# A nanobody against the sheet face of a Caballeronia host attachment protein

The surface this nanobody covered, on a host attachment protein from an unclassified Caballeronia, was a β-sheet face with a hydrophobic centre and a border of charged side chains and loops. All structures and effects described here came from computation, and none was checked by experiment.

Target sequence: MTAITWVLAADDSRARIFETRGLKLDLRQIEELRNPAPRAPQSNERDRQFAKTVAEMLERSRVNHRFDRLRLAVEPRFLGTLREYLSIEIQKLVHEDASEDSAGMSARRPF

Starting nanobody: QVQLQESGGGLVQPGGSLRLSCAASGTNVRYSVNGWYRQAPGKERELVASIVDPEFTGYAESVEGRFTISRDNVKNTLYLQMNSLKPEDTAMYYCRDLVRQSWGQGTQVTVSS

Backbone model:
């Protein structure tokens, strides 16, 4: 069976899930979460609450077998916050998908 | 206040090539999900190519092997290299930032003898 891939596209204000089988076609948005708290300077608690909500959604979806692969397209500051709340199982999926053979193409990986 | 500006369209003969560009501002293409879409006359807009990161791209079956999506993170610009163009590739081409749900204005590609 063709693997189901989810792409999380997110920043501190919203998170969207796109689903595809193989990412070659059919990037369909299947979910959107919006941060209900208004953006404010130095609002670390706002960001942590939203990151926790996003991470909990991902874990529920993983446990319910909604996807086989996960890619992150997340604004870097929010990604740092989000990683604090990702389960170990979600983190393994992100690492596995990031391990491509791009290293031989002079690609840079700023992790 | 995302702005996307396509360029590089034009009239080309079958078998020819074009490179489309999409200059972005108000978003960072490096940390986004981007796509090229097209809309032919009388048809719905369709996804042609997508990029999540340099190692994870996707293509419509009708263009696979002929089109290549890429990006230049320094110039904050997306590209679509279109080779071996066919009359059925005639369409308005749009770039999109899927994180921000933003569209460019479009650039016309016409493949005709």

Residues are numbered sequentially along each chain, not by an antibody scheme. Initially, binder Val52, Leu98 and Val99 rested on target Val7, Phe18 and Ala9, respectively, while binder Asp53 and Arg100 formed salt bridges with target Arg71 and Asp11. Each variant was made from, and compared with, the best design so far, called the working design.

## The CDR loops across the sheet

Thr57Ser + Val99Ile was predicted to bind more weakly than the start. Binder Thr57 had only grazed target Leu23, whereas Val99 had lain against target Ala9 and made a backbone hydrogen bond to Arg16. The variant could not be placed reliably on the target, so contacts did not reveal which change was responsible.

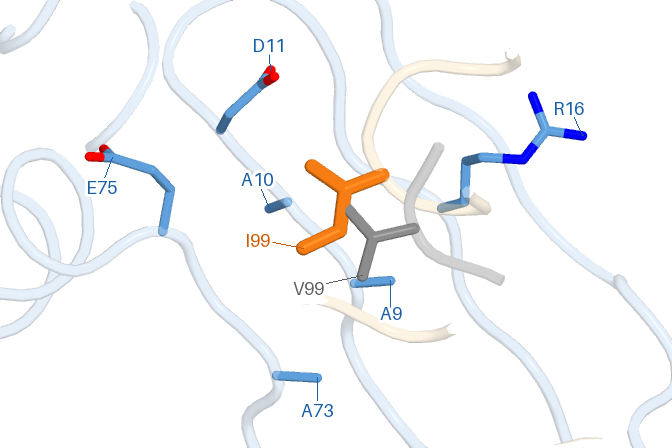
Val99Ile near target Ala9, Asp11 and Arg16, with the old side chain gray, the new one orange and target residues blue. Throughout, dashed lines are the polar contacts of just the one model drawn; the discussion ignores those that don't recur across predictions.

With Tyr31Val + Arg100His, predicted affinity decreased. The binder gave up the ring that had rested on target Pro76 and the arginine paired with target Asp11, and no dependable binding pose emerged. Valine is shorter than tyrosine and histidine is mostly uncharged, so either loss could have mattered.

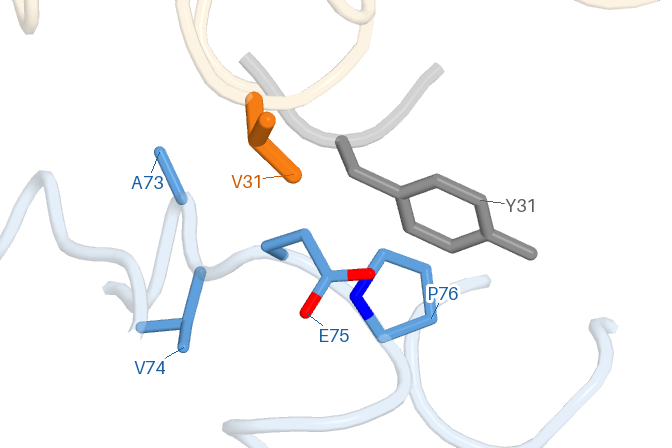
Tyr31Val beside target Val74, Glu75 and Pro76.

Phe56Glu + Gly58Trp was also predicted to be deleterious. Binder Phe56 had leaned on target Thr5 and Arg71, and Gly58 had brushed target Leu23 and Lys24. The new arrangement was uncertain, but a charge at a packing site and a bulky ring replacing glycine were both plausible liabilities.

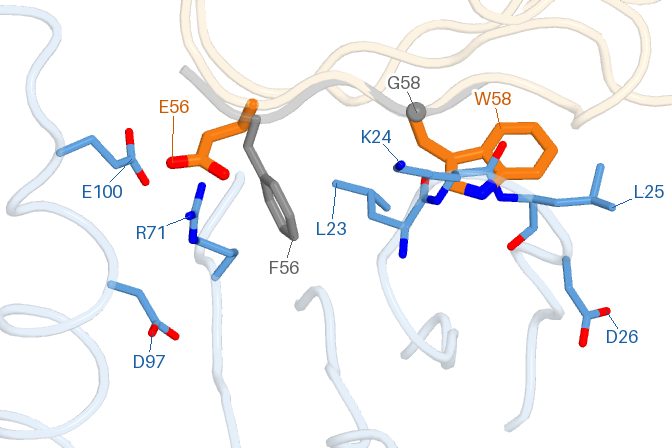
Phe56Glu + Gly58Trp laid onto the earlier pose, near target Lys24, Leu25 and Arg71.

Glu55Ser increased predicted affinity and became the working design. The binder's glutamate had sat near the similarly charged target Glu100. In a shifted pose, serine hydrogen-bonded to target Arg71 and made a backbone hydrogen bond to target Lys24. The small, neutral side chain probably relieved repulsion while allowing these polar contacts.

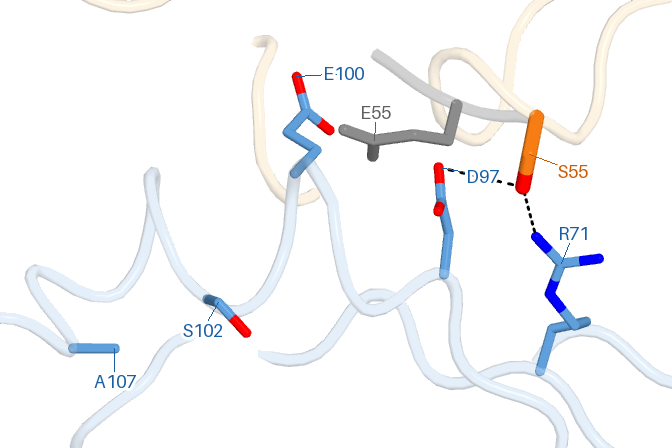
Glu55Ser among target Arg71, Asp97 and Glu100.

Val33Ile + Thr57Ile + Leu98Ile was predicted to bind much more tightly, and all three changes were carried forward. Binder Val33 had touched target Phe18, whereas Ile33 also reached Val7 and Leu27. Binder residue 98 stayed on target Phe18, residue 57 remained peripheral, and Ser55 gained a hydrogen bond to target His95, although Phe56 left target Val7. Fuller coverage of the hydrophobic centre was a likely explanation, but no single change could be credited.

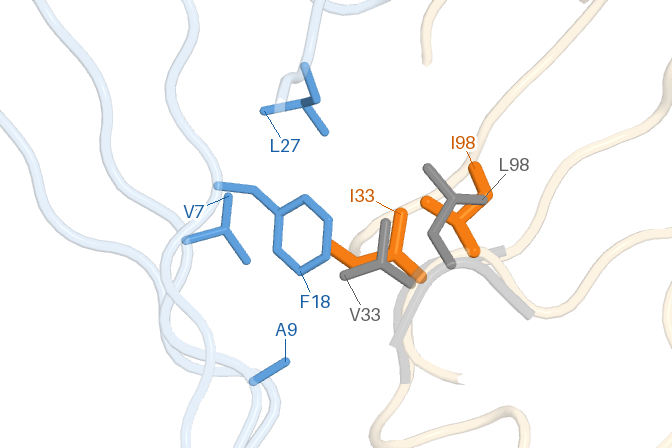
Val33Ile and Leu98Ile against target Val7, Ala9, Phe18 and Leu27.

## The Lys24 loop and the Phe18 patch of the target

Ile57Pro made the modelled interaction much weaker. The binder's faint contact with target Lys24 disappeared, Ile33 lost target Leu27 and Val99 lost target Phe18, despite a new hydrogen bond from binder Arg30 to the backbone of target Glu100. Proline restricts the backbone and lacks an amide hydrogen, so it may have distorted CDR2.

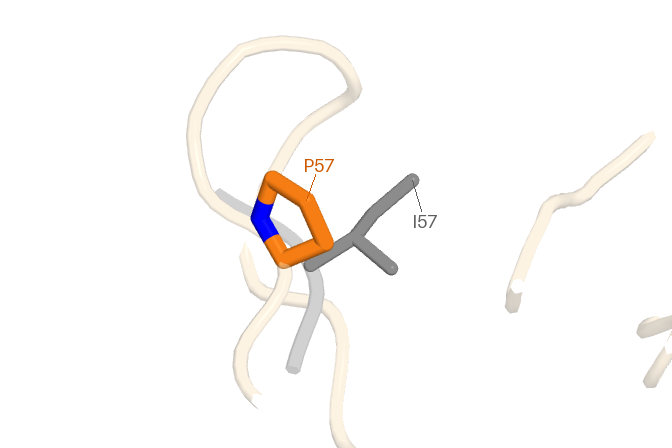
Ile57Pro, with no target residue near enough to be drawn.

Ile33Met + Val99Glu was expected to be a far weaker binder. Together, the original side chains had covered target Val7, Ala9, Phe18 and Leu27, and the variant had no trustworthy pose. Burying a carboxylate there could have been costly, as could exchanging branched isoleucine for flexible methionine.

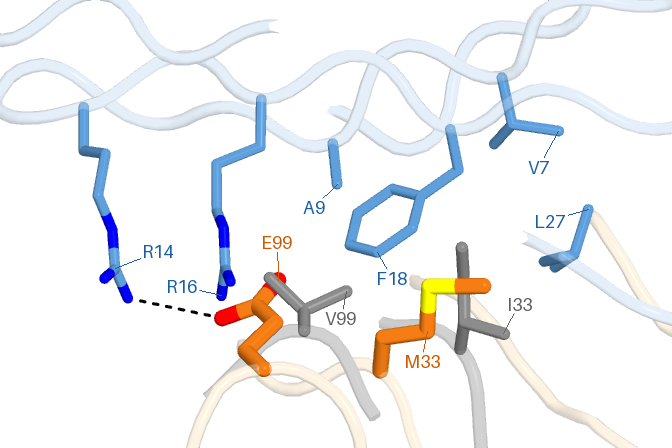
Ile33Met + Val99Glu near target Val7, Ala9, Arg16 and Phe18.

Predicted affinity decreased sharply with Gly58Ala. Glycine had skimmed target Lys24 and Leu25, and alanine settled against Leu25. Binder Phe56 regained target Val7, but Ser55 lost its hydrogen bond to target Arg71 and Tyr31 lost target Glu75. The added packing apparently did not offset the disturbance elsewhere.

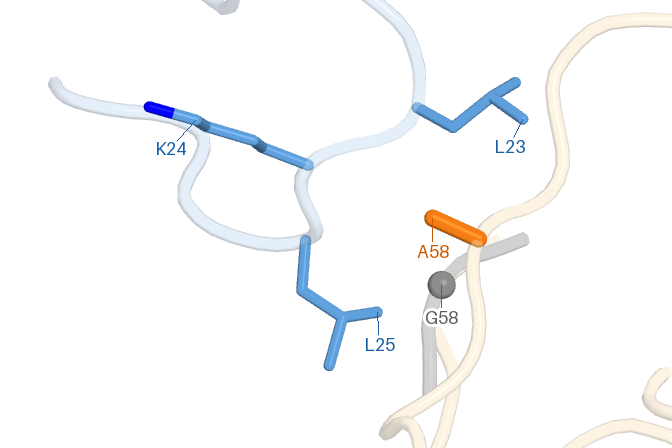
Gly58Ala beside target Leu23, Lys24 and Leu25.

Gly58Ser + Val99Ser was predicted to be neutral and was not kept. Binder Ser58 met target Leu25, while Ser99 retained the backbone hydrogen bond to target Arg16 but lost Ala9 and Phe18. Binder Tyr31 and Ile33 also lost some packing, perhaps balanced by Gln101 resting on target Arg16 and hydrogen-bonding to Gln29. Position 58 could therefore accept a side chain, at least in this combination.

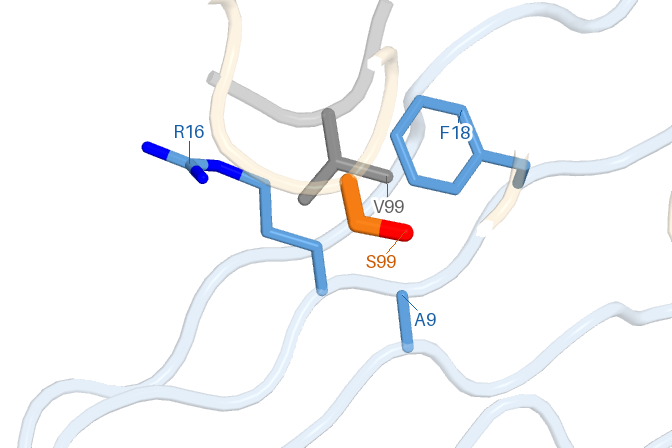
Val99Ser near target Ala9, Arg16 and Phe18.

## The charged border and the adjoining strands

Arg100Lys was predicted to bind more weakly. The binder's arginine had formed a salt bridge with target Asp11, but lysine held no lasting contact. Positive charge alone seemed insufficient, suggesting a need for arginine's reach or its broad guanidinium group.

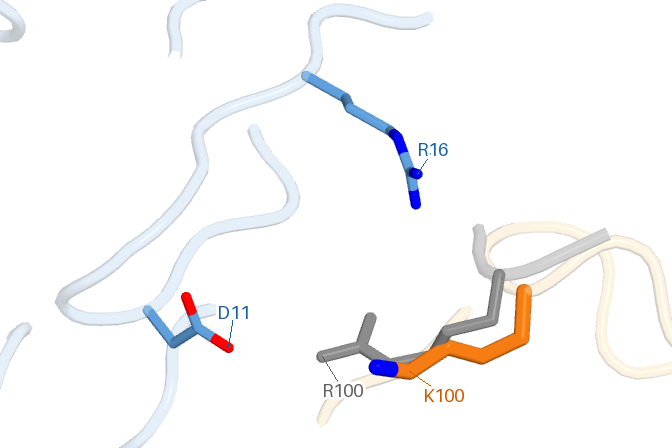
Arg100Lys with target Asp11 and Arg16.

Phe56Leu caused a large decrease in predicted affinity. The binder's ring had spanned target Thr5, Lys24 and Arg71, of which leucine retained only Arg71. The pose moved, and binder Ser55 lost its hydrogen bond to target His95. A broad, flat ring probably suited this site better than a smaller aliphatic group.

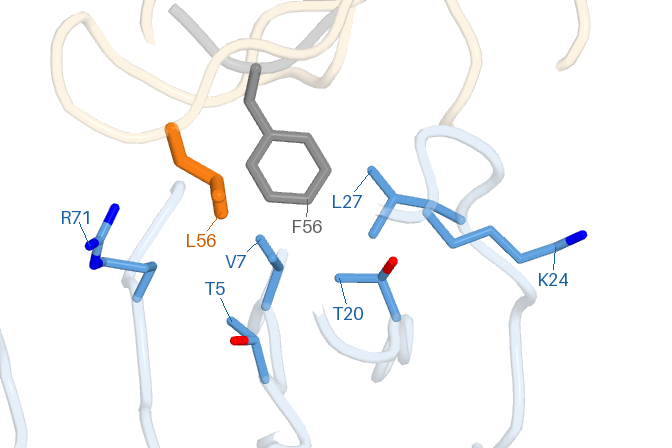
Phe56Leu among target Thr5, Lys24 and Arg71.

Tyr31Met + Asp53Gln + Ile98Tyr was predicted to be strongly deleterious. The replaced binder residues had, respectively, covered target Val74 through Pro76, paired with Arg71 and rested on Phe18. With separate regions altered together and no reliable model of the complex, the loss could not be apportioned.

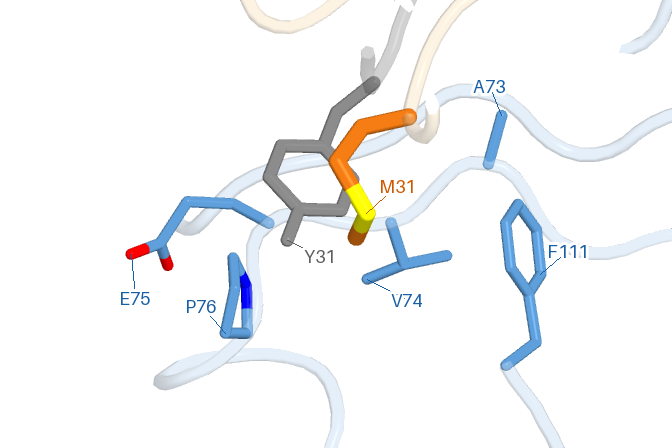
Tyr31Met near target Val74, Glu75 and Pro76.

The modelled interaction got weaker with Ile57Tyr. Isoleucine had scarcely reached target Lys24, and tyrosine made no persistent contact. So small a difference at the interface did not explain the result.

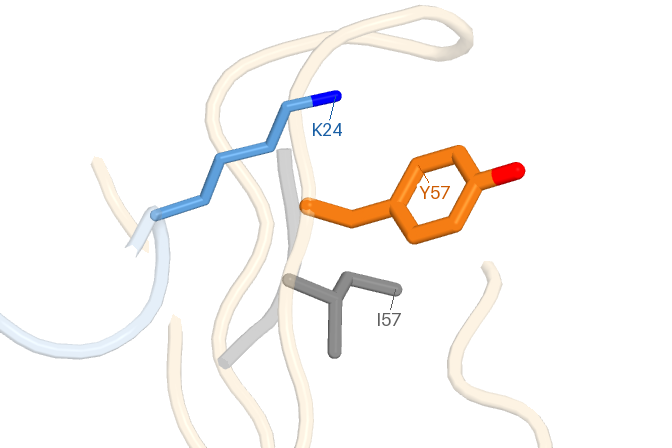
Ile57Tyr near target Lys24.

Val52Leu was expected to bind far more weakly. Valine had rested on target Val7, and leucine additionally reached Arg71 and Ala73. However, the binder shifted and its Ser55 lost the hydrogen bond to target His95. The longer side chain may have wedged CDR2 out of position despite touching more of the target.

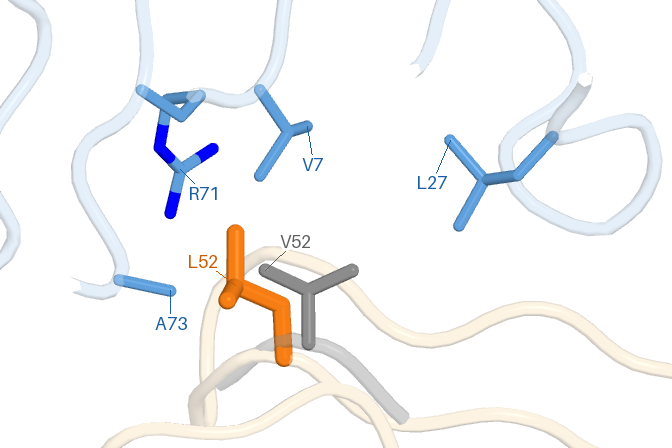
Val52Leu against target Val7, Leu27, Arg71 and Ala73.

Ser50Asn + Val99Trp was predicted to be beneficial and became the working design. Binder Ser50 had hardly met the target loop, whereas Asn50 hydrogen-bonded to the backbone of target Lys24 and lay against Leu25. Binder Trp99 kept valine's contacts and extended over target Ala10, Asp11, Arg14 and Arg16, while Tyr31 lost target Val74 and Glu75. An indole can suit both hydrophobic surfaces and arginine side chains, but either change could have supplied the gain.

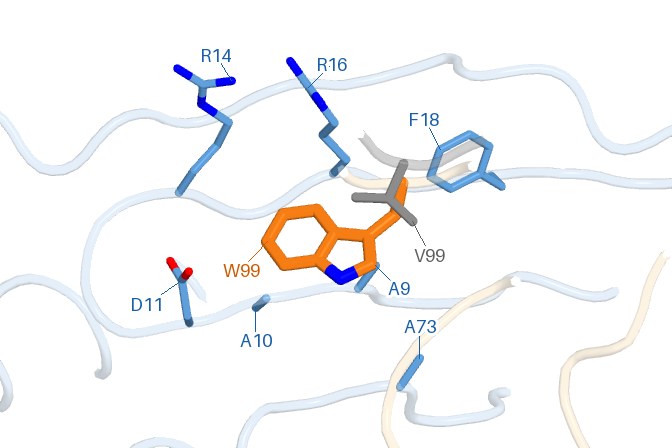
Val99Trp among target Ala9, Asp11, Arg14, Arg16 and Phe18.

## CDR1 and CDR2 at the rim

Ile57Thr left predicted affinity essentially unchanged, and isoleucine was retained. Both side chains only brushed target Lys24. This reversion suggested that the earlier gain from Val33Ile + Thr57Ile + Leu98Ile owed little to position 57. Both residues are β-branched, unlike proline and tyrosine, and may have supported the binder's backbone similarly.

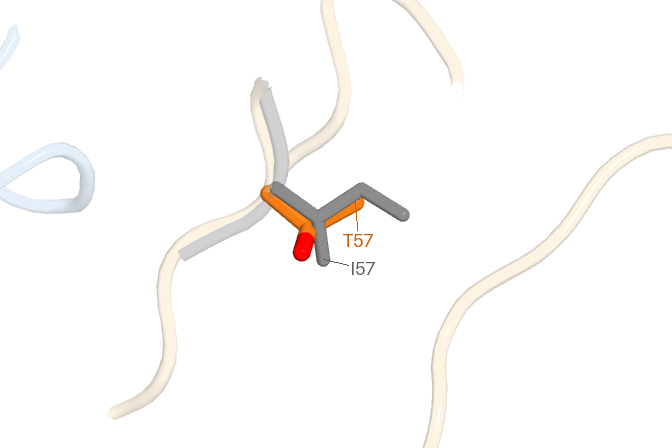
Ile57Thr, with no target residue within drawing distance.

Ser55Ile + Tyr59Gln was predicted to bind much more weakly. Binder Ser55 had hydrogen-bonded to target Lys24, Arg71 and His95, while Tyr59 had only skirted target Leu25. Removing the serine hydroxyl was a plausible cause, although the variant's placement was unresolved and a structural role for Tyr59 remained possible.

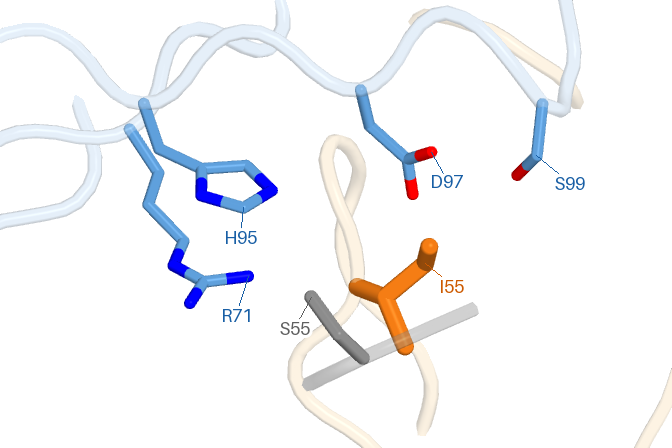
Ser55Ile laid onto the earlier pose, near target Arg71, His95 and Asp97.

With Arg30Lys + Phe56Val, the modelled interaction weakened greatly. Binder Arg30 had formed a salt bridge with target Glu100, but lysine found no stable partner. Binder Phe56 had covered target Thr5, Thr20, Lys24, Leu27 and Arg71, whereas valine reached only Arg71. Binder Pro54 also left target Glu100. The lost packing echoed Phe56Leu, though both changes may have contributed.

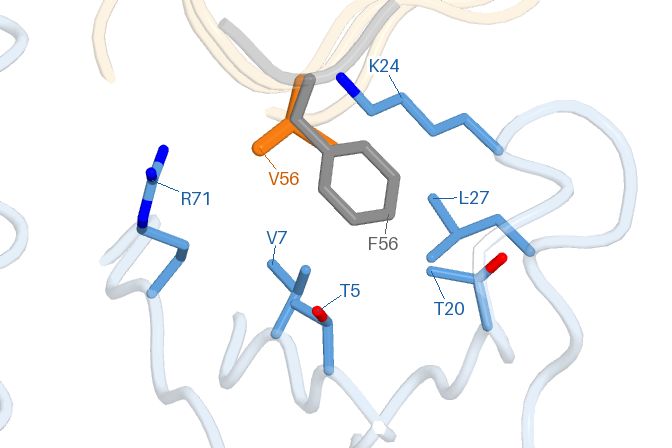
Phe56Val among target Thr5, Thr20, Lys24, Leu27 and Arg71.

Arg30Met + Tyr31Pro + Ser32Glu decreased predicted affinity substantially. These binder positions had, respectively, paired with target Glu100, rested on Pro76 and grazed Ala73. No convincing pose remained. Making CDR1 more negative near an acidic patch, removing its ring or constraining its backbone could each have played a part.

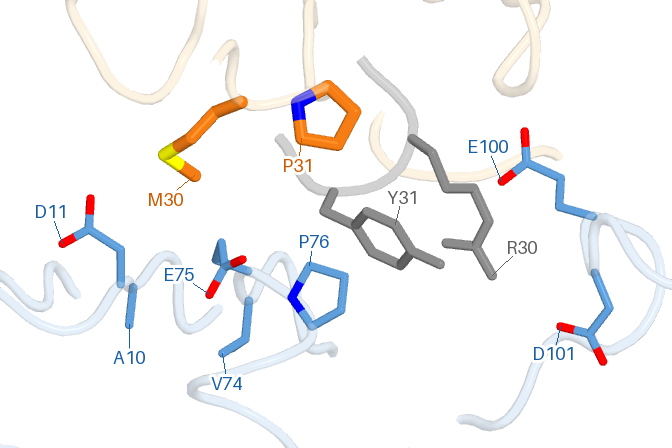
Arg30Met and Tyr31Pro laid onto the earlier pose, near target Glu75, Pro76 and Glu100.

## The whole interface

The best design overall carried Val33Ile + Ser50Asn + Glu55Ser + Thr57Ile + Leu98Ile + Val99Trp. It was predicted to bind much more tightly than the start, with a confidently modelled interface.

Final nanobody: QVQLQESGGGLVQPGGSLRLSCAASGTNVRYSINGWYRQAPGKERELVANIVDPSFIGYAESVEGRFTISRDNVKNTLYLQMNSLKPEDTAMYYCRDIWRQSWGQGTQVTVSS

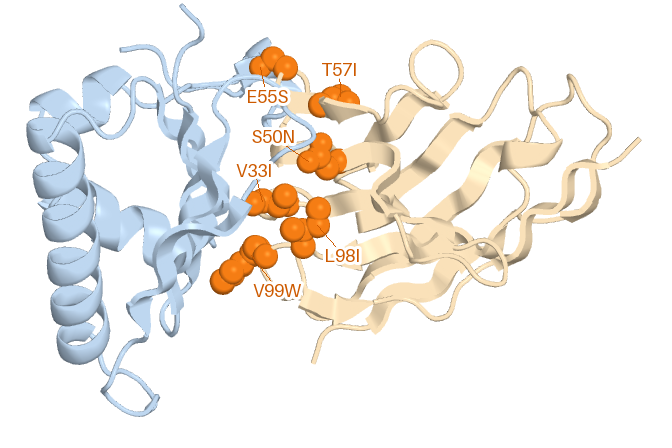
The final complex, with the target pale blue, the binder pale orange and side chains differing from the start as orange spheres.

The predictions favored branched hydrophobic residues over target Val7 and Phe18, with isoleucine at binder positions 33 and 98 and the compact valine at 52. They also favored flanking aromatics: binder Phe56 toward target Thr5 and Arg71, and Trp99 toward target Arg14 and Arg16, although the tryptophan was assessed only alongside binder Asn50 at the target's Lys24 loop.

Around the border, the models preferred a small, neutral hydrogen-bonding residue at binder position 55 and arginine at 100, facing target Asp11. Binder Arg30 and Asp53 supplied salt bridges to target Glu100 and Arg71, and binder Tyr31 covered target Pro76, though none was changed alone. The predictions argued against glutamate at binder position 55, smaller aliphatic residues at 56, leucine at 52, proline or tyrosine at 57, alanine at 58 and lysine at 100. Added packing appeared worthwhile only when the hydrogen bonds of binder Ser55 survived it.